# Designing a minibinder against YigI

How can a small protein cover greasy side chains while accommodating the charges beside them? This is the problem posed by a largely helical site on the bacterial medium/long-chain acyl-CoA thioesterase YigI, where valine, methionine and leucine lie among glutamate, lysine and glutamine.

Target sequence: MSPSHSSNTSITSNTGNADPASGAAIEFEPEFVTGLKKVFEEMVVFNKVLGLRITQINSAEVRGRIDMKPSLVGHFSFNRIHGGVISAGLDAMGGLAVMAAIGARHMDETPLQRLQRFAKLGTIDLRVDYLRPGIGEYFELRAEVMRLGSRVASTRMEFWGADGKLLSTGAGAYIVS

Starting binder, 70 residues: SFFSFAGMSEEEFFEKLKEFLKQLLEEKGIDYDEFMKDPDAFKNPGFSPEEQETLEALYKLVKEYEEQNQ

Co-folded model of the target and the binder:
């Protein structure tokens, strides 16, 4: 994960290394992270019903977790998570990824000012592919922004089992202005 | 929108943040108004590191928001 070396093979004029941007994720202040977590874990009541917990927020990727519980079971199977839970979780994570990406463009502002930017974000479209049965004691969700445009952001999301298998994928589009 | 998705206005959002701060303080028997006057007087009240970080984050957000709106 961490850049491996002090490689001097690039063409930059950096401190003895030609690497301009390492591609490292931007880390946010606790105030920004806490604000977003409270919204997504507590204030959005449906996410609270899902038991969605946010486990990572940075500019490259956001991560969440849902622990399996009886209220999340699909129709006939007590051992399979409902497809609607997967869809709702991925939608939430896509929105969070967009908010993190917008925040990363405004690091000259305070965390409060960045949080105040999100009044106009909303889901336009969500596509989910259910690849494998959702079986396990918990699930991990991941989302990242593919493109942050002036009016629309596009995202990709993944829903993973505790055994490390990819269970579903998602693609989202969000209004940002 | 973000706030529309949560079903609240920006003002309601920040009132909710205050409520979370009050709840966290009440769990440790700390009065909100006394804390806001002198947060440093309540250092080391038995909060976990995670709770302490959340407390400080909520305090800073609420404090700045109140200063914006005088």
């Amino acid at each position: 994960m961490s850049p491996s070396h002090s490689s001097n093979t690039s063409i930059t004029s950096n401190t003895g290394n030609a690497d301009p941007a390492s591609g490292a994720a931007i880390e946010f202040e606790p105030e920004f992270v806490t604000g977003l977590k409270k919204v997504f874990e507590e204030m959005v009541v449906f996410n609270k019903v899902l038991g969605l917990r946010i486990t990572q927020i940075n500019s490259a990727e956001v991560r969440g977790r849902i622990d399996m519980k009886p209220s999340l079971v699909g129709h006939f199977s007590f051992n399979r998570i409902h497809g609607g839970v997967i869809s709702a979780g991925l939608d939430a994570m896509g929105g969070l990824a967009v908010m993190a990406a917008i925040g990363a463009r405004h690091m000259d502002e305070t965390p409060l000012q960045r949080l105040q930017r999100f009044a106009k974000l909303g889901t336009i479209d969500l596509r989910v592919d259910y690849l494998r049965p959702g079986i396990g004691e918990y699930f991990e969700l991941r989302a990242e922004v593919m493109r942050l445009g002036s009016r629309v952001a596009s995202t990709r999301m993944e829903f993973w089992g505790a055994d490390g298998k990819l269970l579903s994928t998602g693609a989202g589009a969000y209004i940002v202005s | 929108s973000f706030f529309s998705f949560a079903g609240m206005s920006e003002e309601e959002f920040f009132e909710k943040l205050k409520e979370f701060l009050k709840q966290l303080l009440e769990e440790k028997g700390i009065d909100y108004d006394e804390f806001m006057k002198d947060p440093d007087a309540f250092k080391n009240p038995g909060f976990s590191p995670e709770e302490q970080e959340t407390l400080e984050a909520l305090y800073k957000l609420v404090k700045e928001y109140e200063e914006q709106n005088q």

All structures and binding outcomes here are computer predictions, not measurements. Each step mutates the parent sequence, meaning the best binder so far, and is judged against it.

## 1. F20V and E53P

For this binder, F20V with E53P is predicted to hinder binding greatly. In helix 1, F20 lies across target K38, E42 and M43, whereas the shorter valine reaches only K38. P53 gives up contact with target P30 and may distort helix 3, so either mutation could be responsible.

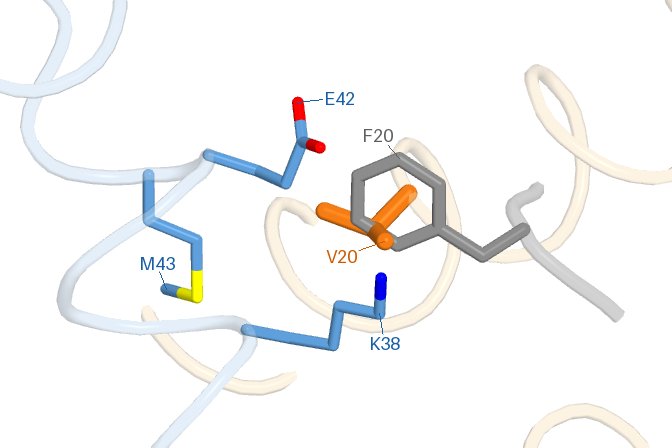
F20V beside target K38, E42 and M43, with the old side chain gray, the new one orange and the target residues blue. These views use one predicted model apiece and draw its polar contacts as dashes; the discussion ignores those that don't recur across predictions.

## 2. F2I, A57P and L61I

Our model estimates that F2I, A57P and L61I sharply diminish binding. I2, in the N-terminal loop, gains target M99 and F118, but I61 loses target L112 and L115. P57 keeps alanine's contacts, although proline lacks the amide hydrogen that a helix needs at this depth.

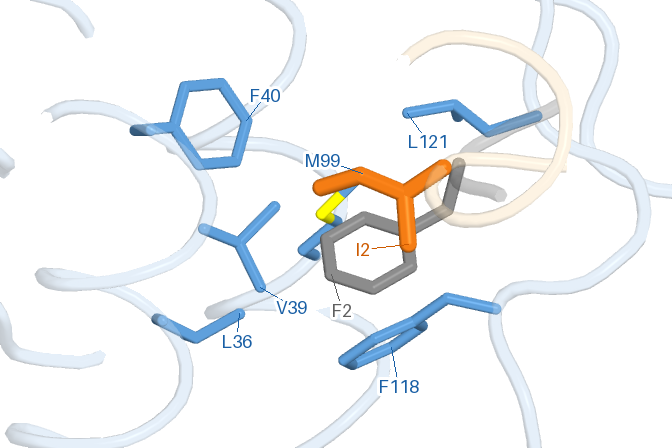
F2I among target residues including M99 and F118.

## 3. F2S, F3Y and F20L

Grafting F2S, F3Y and F20L onto the parent sequence loosens its predicted grip. S2 only grazes the target, while Y3 adds hydrogen bonds to target N47 and T123. However, L20 and binder M8 both lose target M43, which may outweigh the loop's gains.

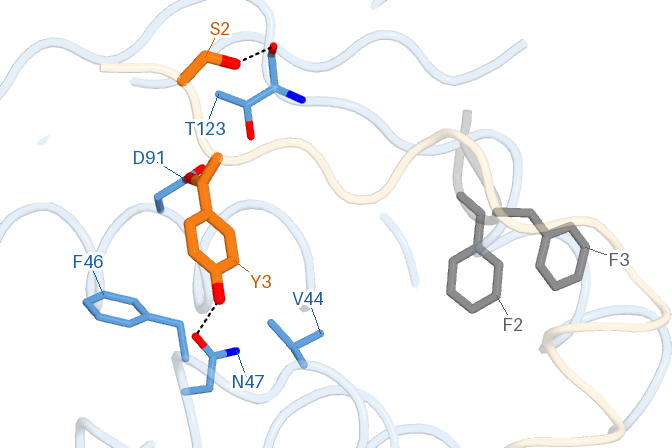
F3Y and F2S near target V44, N47, D91 and T123, with the old binder overlaid on the new pose.

## 4. F5W and E64T

When F5W and E64T are applied, binding is expected to weaken. The larger W5 keeps target V44 and adds V39, F40 and F118, but T64 loses the hydrogen bond to target T110, and binder M8 leaves target M43. Extra hydrophobic contact in one place does not guarantee a net gain.

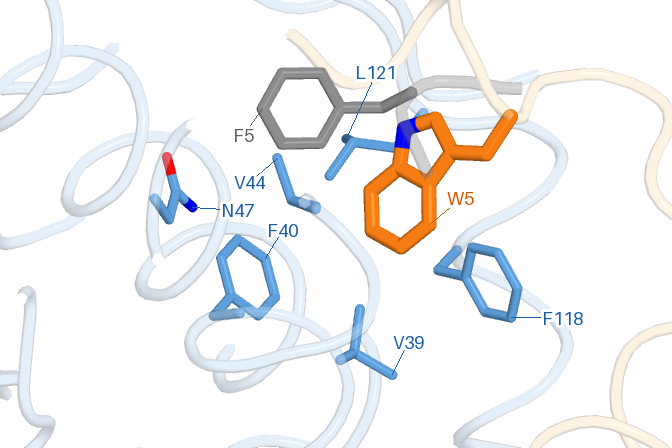
F5W beside target V39, F40, V44 and F118.

## 5. F13M, A57N and L61W

Together, F13M, A57N and L61W severely hinder predicted binding. The variant cannot be placed reliably, so its contacts are unknown. In the parent sequence, A57 and L61 both lie against target E31 and its surroundings, where larger side chains may not fit.

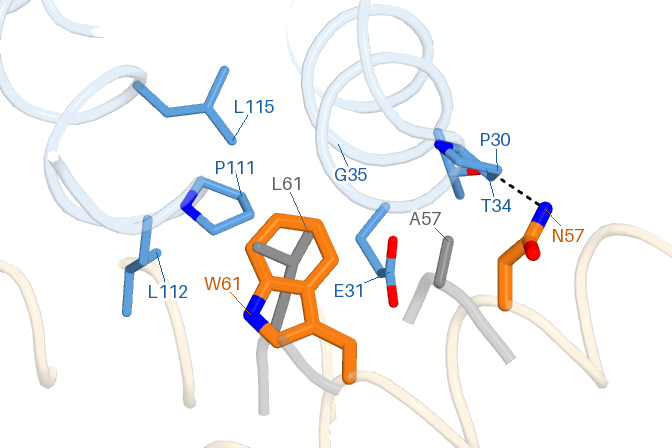
L61W and A57N near target E31, T34, L112 and L115.

## 6. S1N, F5A and F20H

By our model's estimate, S1N, F5A and F20H greatly diminish binding. N1 picks up target D91, but trimming F5 to alanine removes its packing against target V44. H20 hydrogen-bonds to target K38 while losing M43, so the binder trades nonpolar contacts for polar ones.

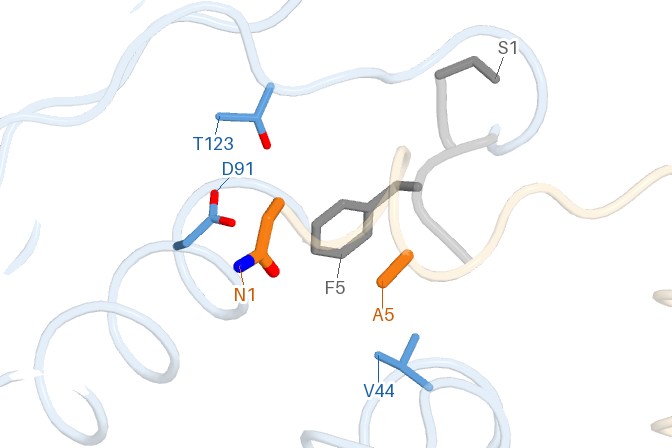
S1N and F5A near target V44, D91 and T123, with the old binder overlaid on the new pose.

## 7. F2L and Q68R

Adding F2L and Q68R leaves the predicted grip about the same. L2 meets target D91 and L126, and the loop gains backbone hydrogen bonds to target T123 and L121. R68 shifts to target Q113 and loses the hydrogen bond to Q116, perhaps cancelling those gains. The starting binder remains the parent sequence.

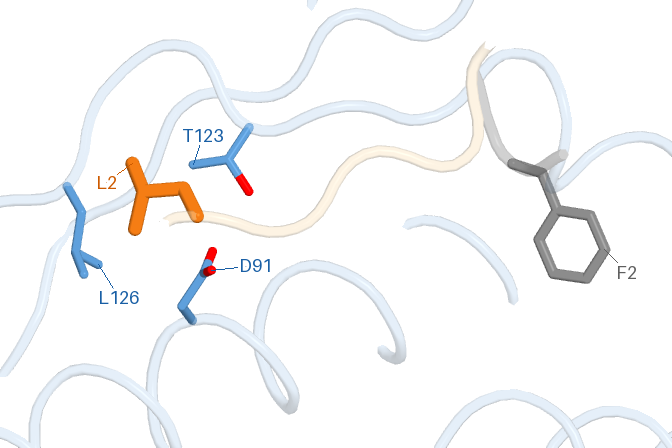
F2L near target D91, T123 and L126, with the old binder overlaid on the new pose.

## 8. F2P and F13H

With F2P and F13H, modelled binding weakens drastically, and no dependable arrangement of the complex emerges. F2 has no stable partner in the parent sequence, whereas F13 covers target V39 and M43. The more polar histidine plausibly suits that greasy patch poorly.

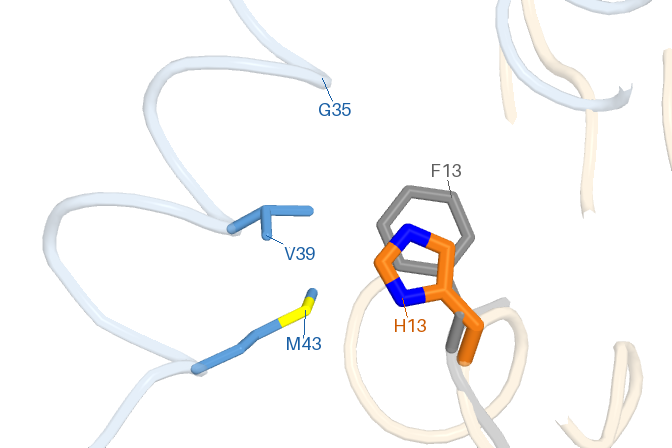
F13H near target G35, V39 and M43, with the variant overlaid on the earlier pose.

## 9. F20Y and Y65F

For this binder, F20Y with Y65F is predicted to hinder binding badly. F65 still rests on target L112, while Y20 hydrogen-bonds to target K38 and loses M43. As in step 6, a new polar bond seems a poor exchange for methionine packing.

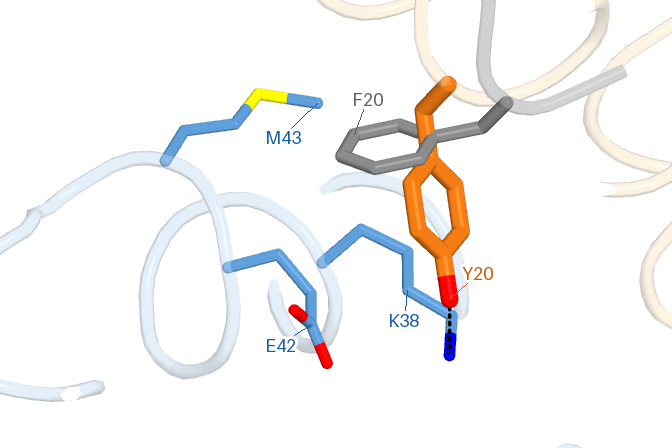
F20Y beside target K38, E42 and M43.

## 10. L21F and E64Q

Our model estimates that L21F and E64Q boost binding, and both enter the parent sequence. Q64 leaves target T110, settles against P111, and hydrogen-bonds to target E31 and the L112 backbone. Unlike glutamate, its neutral amide can donate a hydrogen bond to an acid.

Position 21 has no stable target contact before or after, but F21 could act through the binder's own packing. Elsewhere, binder M8, F13 and K16 stop packing against target M43, while M8 gains target A119 and binder T54 gains target K38.

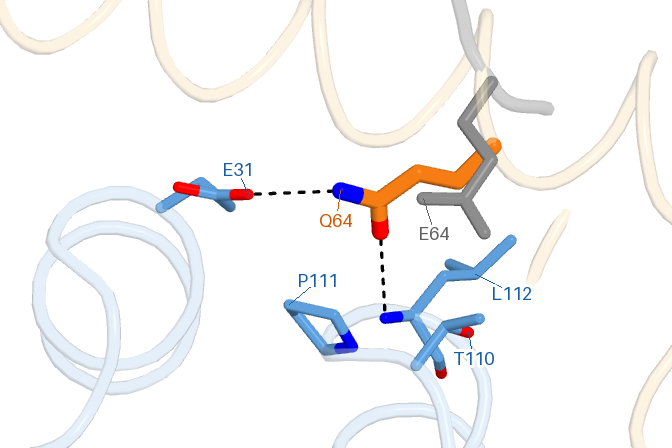
E64Q beside target E31, T110, P111 and L112.

## 11. K16E and F20H

Grafting K16E and F20H onto the new parent sequence greatly loosens its predicted grip. This time H20 keeps target E42 and M43 but loses K38. Position 16 only brushes target M43 in either form, so contacts do not reveal what its charge reversal contributes.

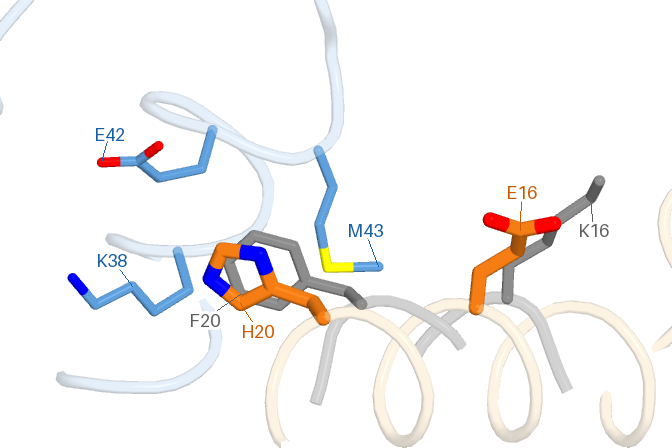
F20H and K16E near target K38, E42 and M43.

## 12. E10P, E11D and Q23N

When E10P, E11D and Q23N are applied, binding is expected to strengthen, and all three are carried forward. Contacts explain little: P10 keeps the packing and backbone hydrogen bond with target Q116, D11 merely grazes that residue, and N23 has no lasting target partner. Proline is often well suited to a helix's first turn and may steady the start of helix 1.

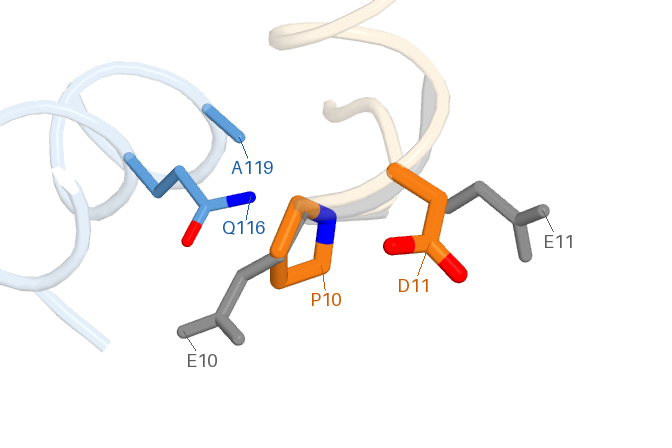
E10P and E11D near target Q116 and A119.

## 13. S9L and Q68K

S9L with Q68K strongly hinders predicted binding. Loop position 9 stays marginal, but K68 loses the hydrogen bond to target Q116. Hydrogen bonds from binder M8 to target A119 and from binder Q64 to target E31 also vanish, suggesting a wider disturbance.

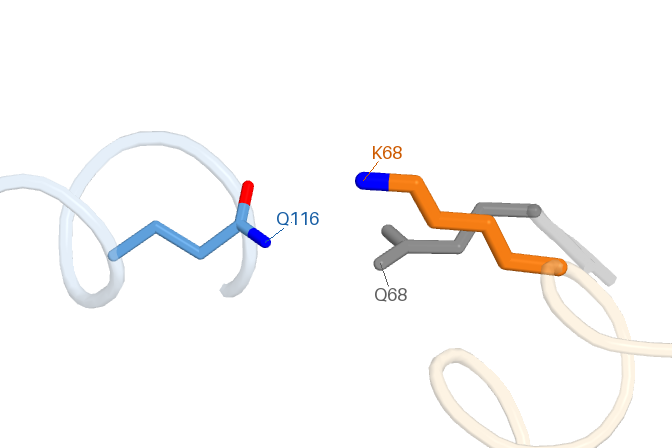
Q68K near target Q116, with the old binder overlaid on the new pose.

## 14. D11N and A57L

Our model estimates that D11N and A57L diminish binding steeply, and it finds no trustworthy placement. In the parent sequence, D11 is peripheral while A57 sits against target E31 and T34, so crowding by leucine is the likelier cause.

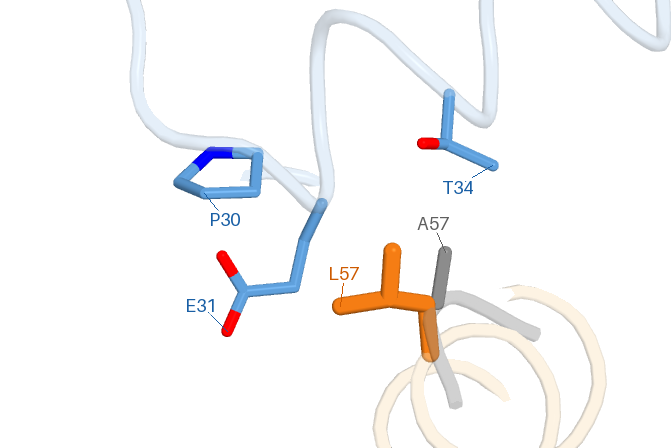
A57L beside target P30, E31 and T34.

## 15. F3T, F5I and L61Q

Introducing F3T, F5I and L61Q severely loosens the computed grip and leaves the binder's position uncertain. The loop loses aromatic rings, including the one against target F118. Polar glutamine is also probably a poor substitute for L61 against target P111, L112 and L115.

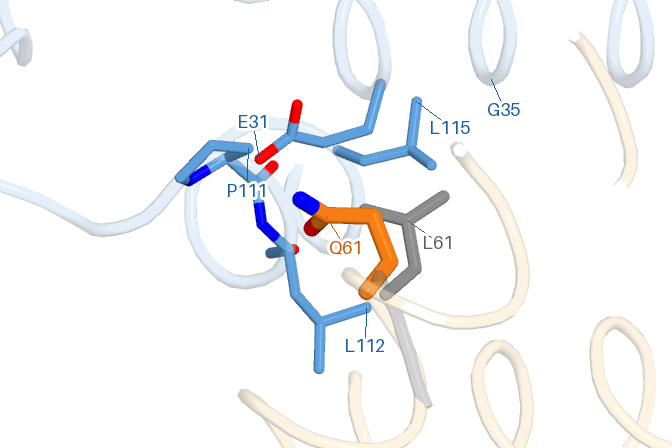
L61Q near target E31, P111, L112 and L115, with the variant overlaid on the earlier pose.

## 16. M8V, F20H and Q68L

With M8V, F20H and Q68L, binding is expected to weaken greatly. V8 loses the backbone hydrogen bond to target A119, H20 bonds to target E42 but leaves K38, and the L68 side chain cannot hydrogen-bond to target Q116. Any of these losses could contribute.

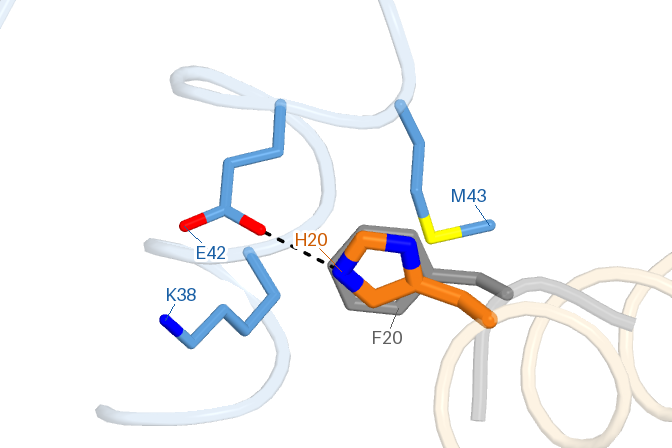
F20H beside target K38, E42 and M43.

## What this target wants from a binder

The best design overall comes from step 12 and carries E10P, E11D, L21F, Q23N and E64Q.

Final sequence: SFFSFAGMSPDEFFEKLKEFFKNLLEEKGIDYDEFMKDPDAFKNPGFSPEEQETLEALYKLVKQYEEQNQ

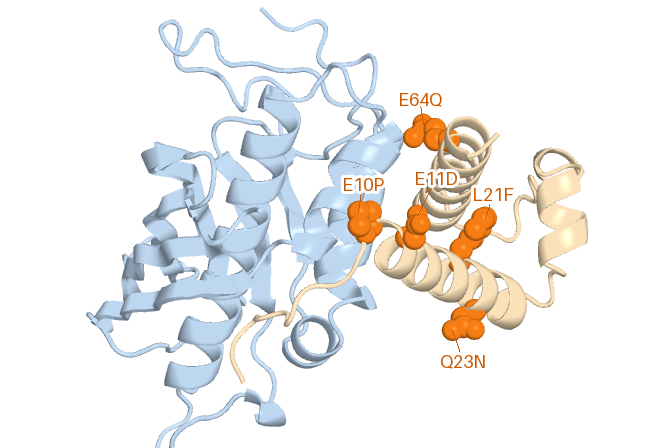
The final complex, with the target pale blue, the binder pale orange and side chains that differ from the start as orange spheres.

The predictions favor a hydrophobic face on helix 1, with F13 against target V39, L115 and F118, F14 against target L112, and L17 against target M43. At binder position 20, only phenylalanine among the residues tried spans target K38, E42 and M43. On helix 3, they favor a small A57 and a nonpolar L61 that reaches target L112 and L115, with Y65 also covering L112.

Around this core, the favored design uses neutral amides: Q64 for target E31 and the L112 backbone, and Q68 for target Q116. Binder M8 and P10 add backbone hydrogen bonds to target A119 and Q116, respectively.

The predictions argue against replacing F13, F20 or L61, enlarging A57, putting proline within helix 3, or gaining loop contacts at the expense of helical ones. Because every step combines mutations, each of these single-position preferences remains an inference.